# Editing a minibinder against a Bacillaceae thioesterase domain-containing protein

Target sequence: MLDIMHSSFFDHLSLRREQDQGEEIIISVLIENKHLADSHTIGSGIFYTMLDIAMGTAASKAGGAPTATIVLNTTIFDAAVKSSLLCRARVTHCSDSMASAEGWVYDENQTLIAKSQADFKLLKNRR

Starting binder sequence: DPDEEVETLELVIPESDFPGFEKMIRNISEEYRDELSAEVRYEREGGRVRITLTVTYRDESLAAFVMSIVKFAFYQPQ

A model of the two together, with the target as the first chain:
Amino acid sequence: MLDIMHSSFFDHLSLRREQDQGEEIIISVLIENKHLADSHTIGSGIFYTMLDIAMGTAASKAGGAPTATIVLNTTIFDAAVKSSLLCRARVTHCSDSMASAEGWVYDENQTLIAKSQADFKLLKNRR
Amino acid sequence: DPDEEVETLELVIPESDFPGFEKMIRNISEEYRDELSAEVRYEREGGRVRITLTVTYRDESLAAFVMSIVKFAFYQPQ
């Protein structure tokens, strides 16, 4: 039996890329049961995933190369169930080999519910 | 095409993860077929698979997004 019942990571998370606002990367998700840790709580991994991907995208765009996450420092203020999440990220520093970024997650009422800072290695060496 | 650019990512993953990796790349290629293309080259190395993912794109932000998803899901820095 082929393992055709497993979905890809991309399909499982249902993340959407929104239109960039300048250098700010924006992604969103509509919260479904698969995102919940229980009936009252969004799984913390959803926050980590959104923030890492949004900040990583910002870092990769600024640095012109794919990235590897070195550190991700995240604070979740409110993990109570929401109908949707919106994540914004921007680069705060970019060098030849590294980039730093900040990220912020908002609920459907535009309330800040998580924030993060991250550092990335740029996977290049051609400049 | 003069507007197309190429980005390459190398990664090494456990062999058990390779079917999931191929499925993800296929799904990405289908979703964005008019905006980006992806090529997978690979070599099995004793229980691991060395992958070279090459993405050809016009939209830098989309390519960065795709690479960030792949990196999050499969990249192992060790």

The target was a thioesterase domain-containing protein from Bacillaceae. Its site combined a hydrophobic patch (Phe9, Phe10, Ile53), a stretch from Pro66 to Ala68, and the charged residues Arg17, Asp20, Asp52 and Lys61. The 78-residue binder covered it mainly with its second helix, helped by its first helix and first strand.

All structures and binding effects described here came from computation rather than measurement. Each step edited the current lead, meaning the best design so far, and only improvements were carried forward.

## Step 1: p.Lys23Leu

Lys23, in the binder's first helix, had no steady contact with the target. With p.Lys23Leu, the predicted grip on the target loosened. The variant could not be placed with confidence, and the contacts did not explain why.

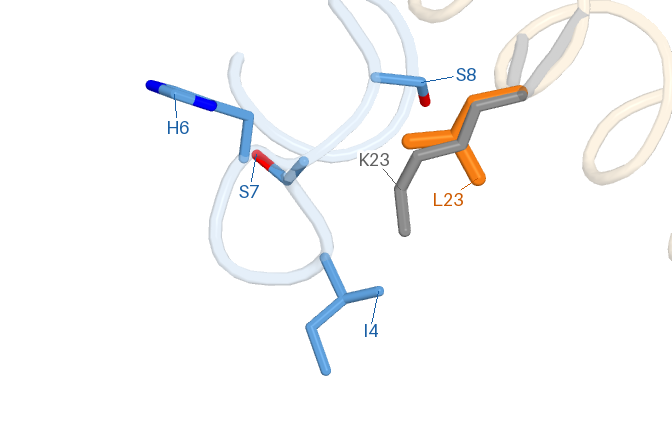
p.Lys23Leu overlaid on the earlier pose, with the old side chain gray, the new one orange, and target Ile4, His6, Ser7 and Ser8 blue. Here and below, any dashes link polar atoms that lie close in one sampled model; the text goes by what most predictions agree on, which may be fewer bonds.

## Step 2: p.Lys71Ile

Lys71, in the binder's second helix, formed a salt bridge with target Asp52, hydrogen-bonded to Thr67 and Thr69, and lay against Thr67. The p.Lys71Ile variant showed greatly improved predicted binding and became the current lead.

Ile71 packed against target Pro66, Thr67 and Ala68, while binder Ala64 lost contact with target Ser60. A branched hydrocarbon probably suited this stretch better than a flexible, charged chain. Lysine must shed water to enter an interface, and its polar bonds do not always repay that cost.

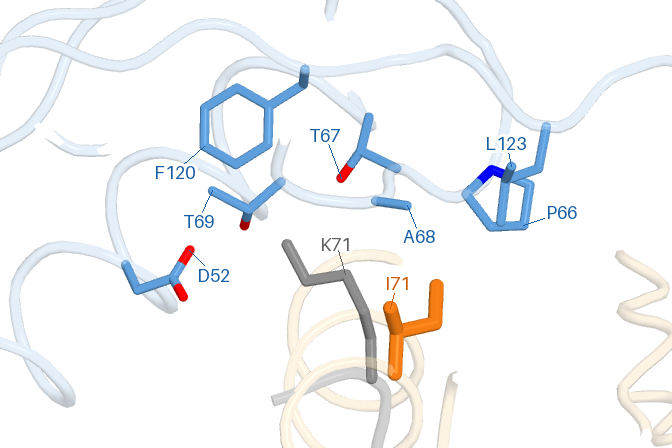
p.Lys71Ile beside target Asp52, Pro66, Thr67, Ala68 and Thr69.

## Step 3: p.Lys23Arg

In the current lead, the binder's first-helix Lys23 only grazed target Asp11. The p.Lys23Arg edit was expected to weaken the complex. Arg23 brushed target Ser7, and the binder shifted position. Keeping the positive charge was apparently not enough to preserve the fit in this design.

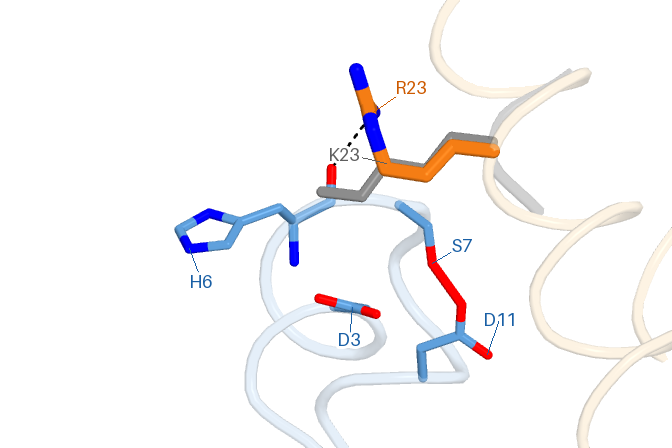
p.Lys23Arg with target Asp3, His6, Ser7 and Asp11.

## Step 4: p.Glu7Met

Glu7, on the binder's first strand, rested against target Pro66. In the prediction, p.Glu7Met strongly disfavored complex formation. No reliable binding arrangement emerged. Methionine offered similar reach without the charge, which suggested that the carboxylate mattered.

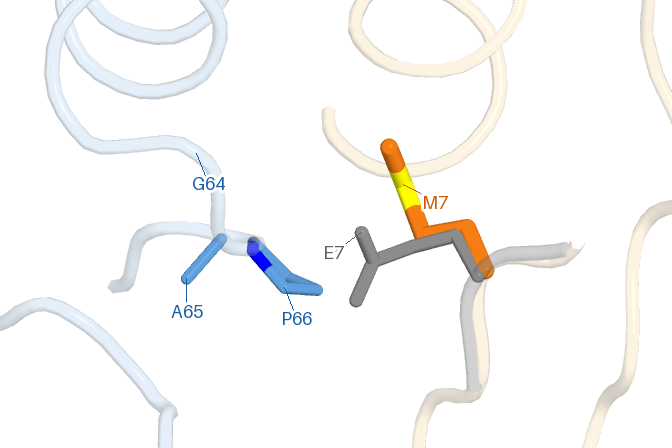
p.Glu7Met overlaid on the earlier pose, near target Gly64, Ala65 and Pro66.

## Step 5: p.Phe72Thr

Phe72, in the binder's second helix, lay against target Phe9, Thr49, Asp52 and Ile53. The modelled grip of the p.Phe72Thr variant loosened.

Thr72 reached only target Phe10 and Ile53. Binder Ser68 gained packing against target Ile53, but binder Leu9 and Ile69 lost target Pro66 and Phe10, respectively. A small, polar side chain probably could not fill the space left by the ring.

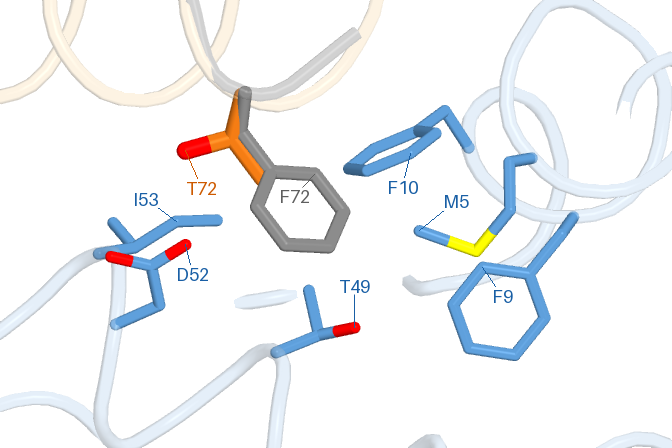
p.Phe72Thr among target Phe9, Phe10, Thr49, Asp52 and Ile53.

## Step 6: p.Met24Tyr

Met24, in the binder's first helix, touched target Phe10. The p.Met24Tyr variant showed sharply reduced computed binding. Its position on the target was uncertain. A rigid ring with a polar tip may have fitted poorly where flexible methionine could adapt.

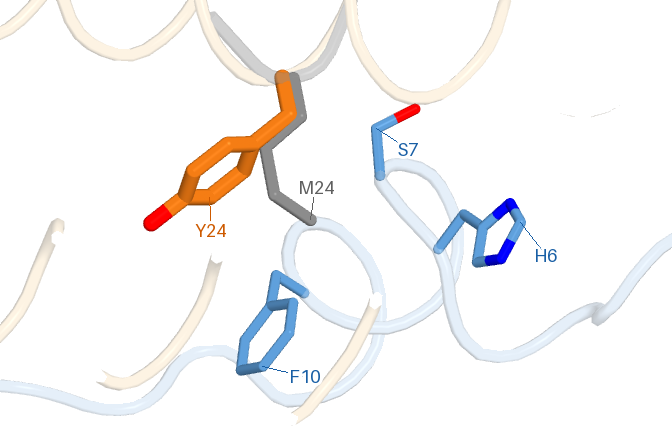
p.Met24Tyr overlaid on the earlier pose, near target His6, Ser7 and Phe10.

## Step 7: p.Glu7Trp

This edit put a large aromatic ring in place of binder Glu7, the strand residue against target Pro66. The complex was expected to weaken greatly with p.Glu7Trp. No dependable placement was found. Although aromatic rings often stack well on proline, extra surface apparently could not replace what glutamate supplied.

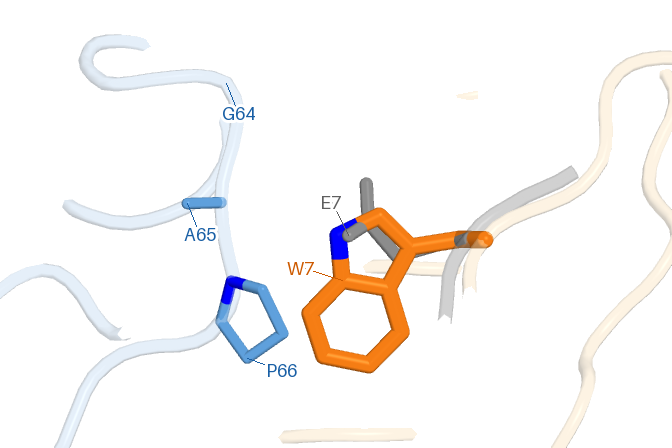
p.Glu7Trp superimposed on the earlier pose, with target Gly64, Ala65 and Pro66.

## Step 8: p.Ser61Asp

Ser61, early in the binder's second helix, hydrogen-bonded to target Asp20 and Lys61 and also packed against that lysine. As modelled, p.Ser61Asp disfavored complex formation.

Asp61 kept the packing and formed a salt bridge with target Lys61, but sat close to the negative charge of target Asp20. Binder Glu60, Leu62 and Ala64 also lost their respective contacts with target Lys61, Arg17 and Thr57. Repulsion and lost packing probably outweighed the new bridge, whereas serine's neutral hydroxyl could serve neighbors of either charge.

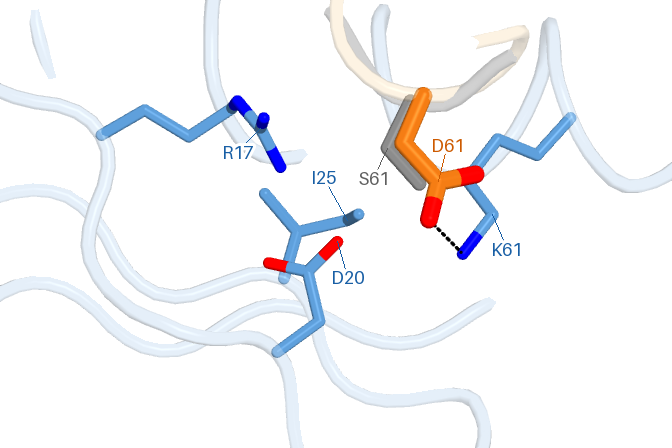
p.Ser61Asp with target Arg17, Asp20, Ile25 and Lys61.

## Step 9: p.Glu7Leu

Here a branched hydrophobic residue replaced binder Glu7 beside target Pro66. The predicted grip of the p.Glu7Leu variant loosened drastically. It had no trustworthy position on the target, again suggesting that hydrophobic packing was not this residue's main job.

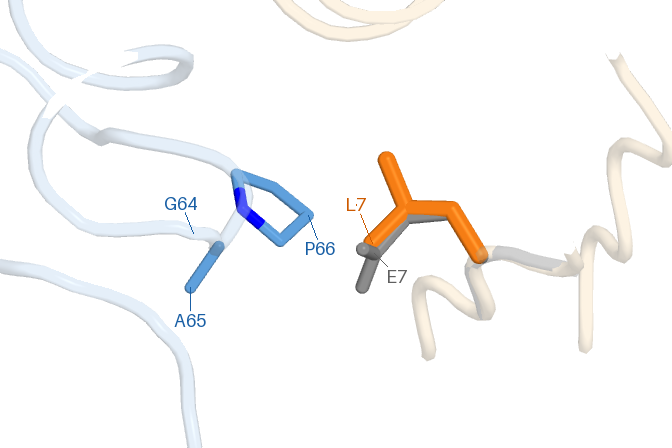
p.Glu7Leu laid onto the earlier pose, beside target Gly64, Ala65 and Pro66.

## Step 10: p.Glu7Gln

Binder Glu7, against target Pro66, was exchanged for a neutral amide of nearly the same shape. The p.Glu7Gln variant showed greatly reduced predicted binding.

The binder shifted, and Gln7 lay against target Phe9 instead. Binder Met24, Glu60 and Ile71 lost target Phe10, Lys61 and Ala68, respectively. Every replacement at position 7 had removed the negative charge, making that the likeliest cause, although Glu7 showed no salt bridge to the target that would explain it.

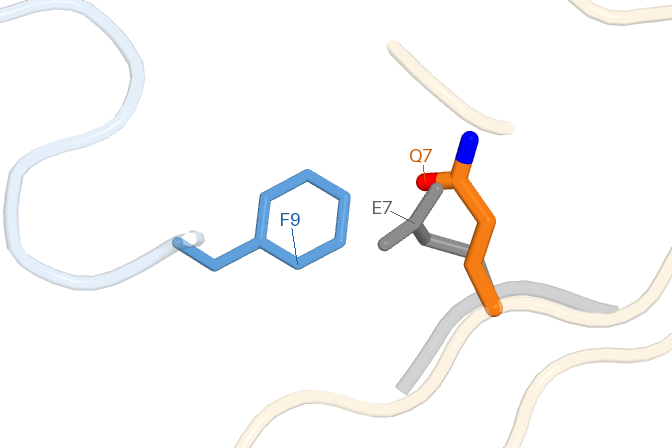
p.Glu7Gln and target Phe9, with the old binder overlaid on the new pose.

## Step 11: p.Glu60Gln

Glu60, at the start of the binder's second helix, leaned on target Lys61. The p.Glu60Gln edit was expected to weaken the complex severely. The variant could not be positioned reliably. Attraction to the lysine may have been lost, and acidic residues also tend to stabilize the start of a helix, but the packing contact alone established neither explanation.

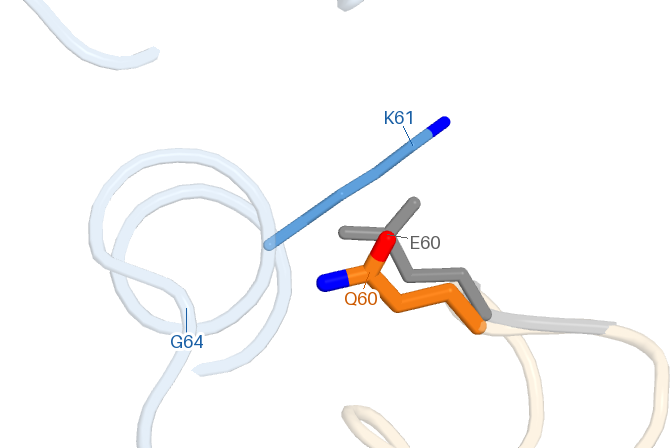
p.Glu60Gln overlaid on the earlier pose, near target Lys61 and Gly64.

## Step 12: p.Ile69Val

Ile69, in the binder's second helix, contacted target Phe10 and Ile53. In the prediction, p.Ile69Val left complex formation essentially unaffected, so isoleucine stayed.

Val69 kept both contacts, although binder Ile71 lost target Ala68 and binder Ala73 lost a backbone hydrogen bond to target His6. The patch seemed to tolerate a slightly shorter side chain that was still branched and hydrophobic.

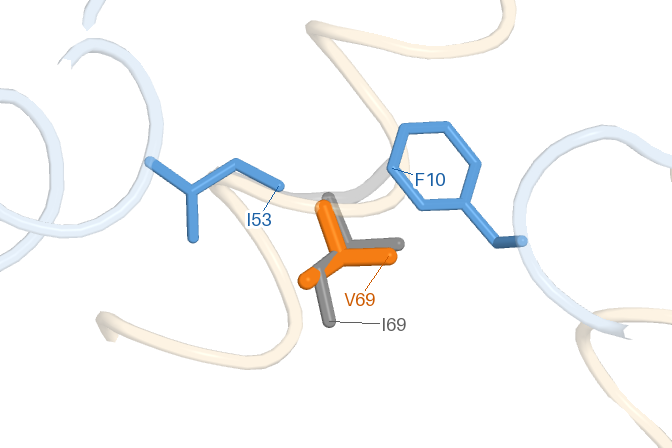
p.Ile69Val with target Phe10 and Ile53.

## Step 13: p.Glu31Arg

Glu31, in the binder's first helix, had no steady contact with the target. The predicted grip of the p.Glu31Arg variant tightened, and this edit joined p.Lys71Ile in the current lead.

Arg31 packed against target Phe10 and hydrogen-bonded to the backbone of target Leu15. Binder Met24 and Ile69 both gained contact with target Phe9. Arginine's length probably let it cover the aromatic ring while its tip reached the backbone, helping the binder settle onto the hydrophobic patch.

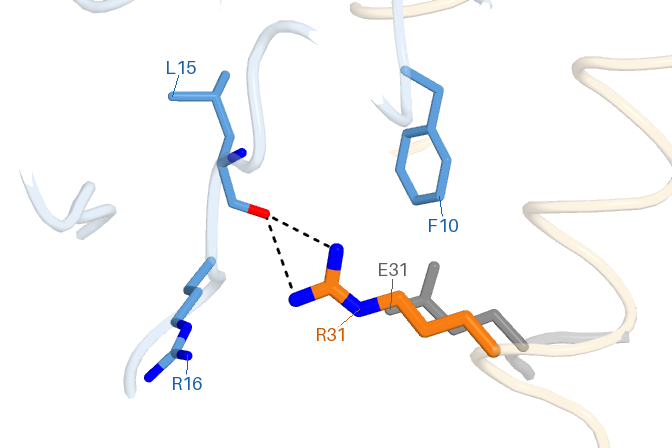
p.Glu31Arg with target Phe10, Leu15 and Arg16.

## Step 14: p.Glu60Trp

A bulky aromatic residue replaced binder Glu60, which rested on target Lys61. As computed, p.Glu60Trp strongly disfavored complex formation. No convincing arrangement emerged. Bulk may have contributed, but the glutamine result pointed to loss of the carboxylate as a shared cause.

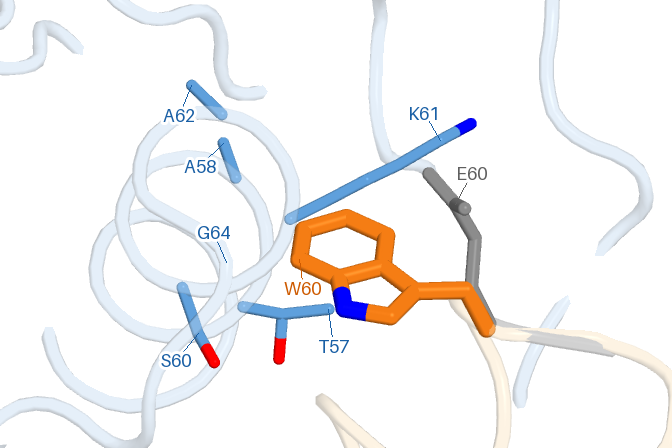
p.Glu60Trp superimposed on the earlier pose, near target Thr57, Ser60, Lys61 and Gly64.

## Step 15: p.Thr8Ser

Thr8, on the binder's first strand, made only glancing contact with target Pro66 and Asn125. The p.Thr8Ser variant showed roughly unchanged predicted binding and was not kept. Ser8 still skimmed target Pro66, so threonine's extra methyl group probably contributed little.

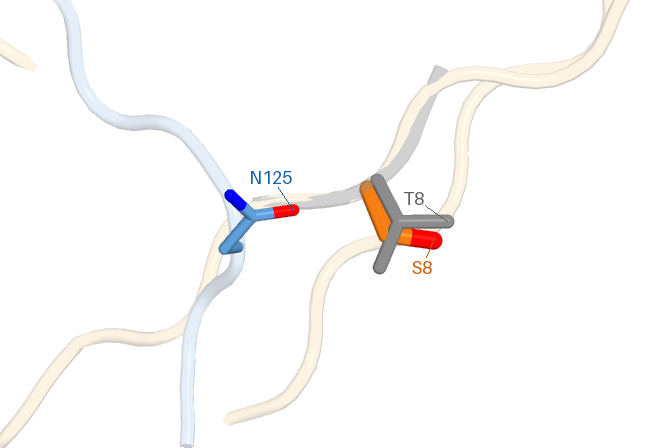
p.Thr8Ser with target Asn125.

## Step 16: p.Lys23Arg

With Arg31 now in the same helix, binder Lys23 lay against target Ser8. Here p.Lys23Arg was expected to leave the complex about unchanged, and lysine stayed.

Arg23 again only brushed target Ser7. The same edit had been unfavorable in step 3, suggesting that its effect depended on the surrounding design, though these light contacts did not reveal how.

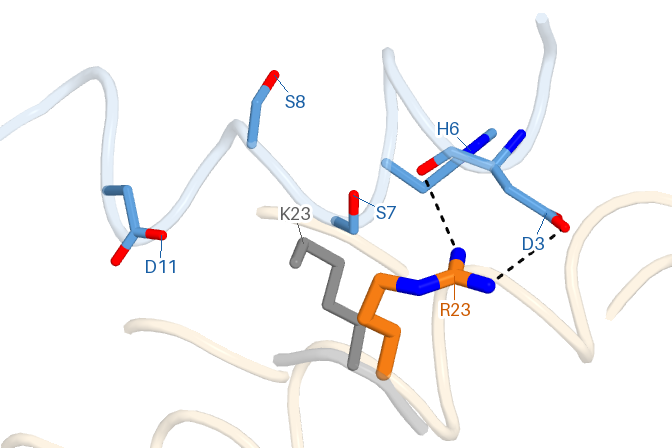
p.Lys23Arg with target Asp3, His6, Ser7, Ser8 and Asp11.

## Step 17: p.Glu60Asn

Binder Glu60, against target Lys61, was exchanged for a shorter, neutral amide. The modelled grip of the p.Glu60Asn variant loosened greatly. Its placement was uncertain, as with glutamine and tryptophan. Similar results from such different sizes implicated the missing negative charge.

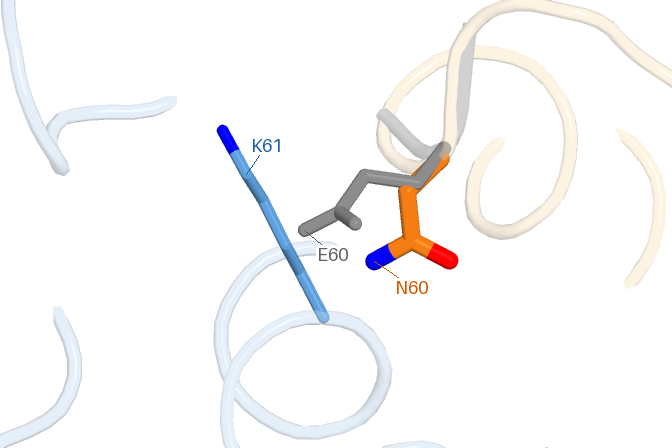
p.Glu60Asn laid onto the earlier pose, beside target Lys61.

## The final design

The best design carried p.Lys71Ile and p.Glu31Arg. It was predicted to bind far better than the starting binder, and its interface was modelled with confidence.

Final sequence: DPDEEVETLELVIPESDFPGFEKMIRNISERYRDELSAEVRYEREGGRVRITLTVTYRDESLAAFVMSIVIFAFYQPQ

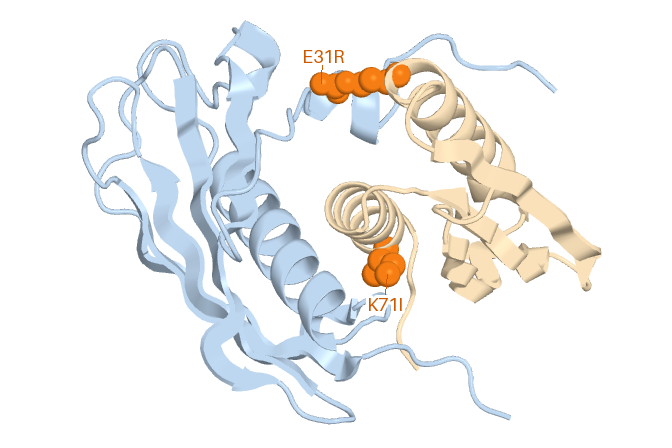
The whole final complex, with the target pale blue, the binder pale orange, and the side chains from p.Glu31Arg and p.Lys71Ile as orange spheres.

## What this target wanted from a binder

The predictions favored a largely hydrophobic face on the binder's second helix. Position 71 did much better with isoleucine than lysine against target Pro66 to Ala68. Position 72 preferred an aromatic ring to threonine over target Phe9 and Ile53, while position 69 accepted isoleucine or valine. Binder Asp59, Phe65, Ser68 and Tyr75 also contacted the target, but their preferences went untested.

On the first helix, the predictions favored flexible methionine at 24 and long, hydrogen-bonding arginine at 31, both against target Phe10. Nothing tried at 23 improved on lysine. Elsewhere they favored glutamate at binder positions 7 and 60, and neutral serine at 61 between target Asp20 and Lys61, while position 8 took threonine or serine.

The changes to avoid were leucine at 23, tyrosine at 24, a small polar residue at 72 and a negative charge at 61. Above all, the predictions argued against replacing Glu7 or Glu60: their contacts looked modest, yet every neutral substitute tried brought a large loss in predicted binding.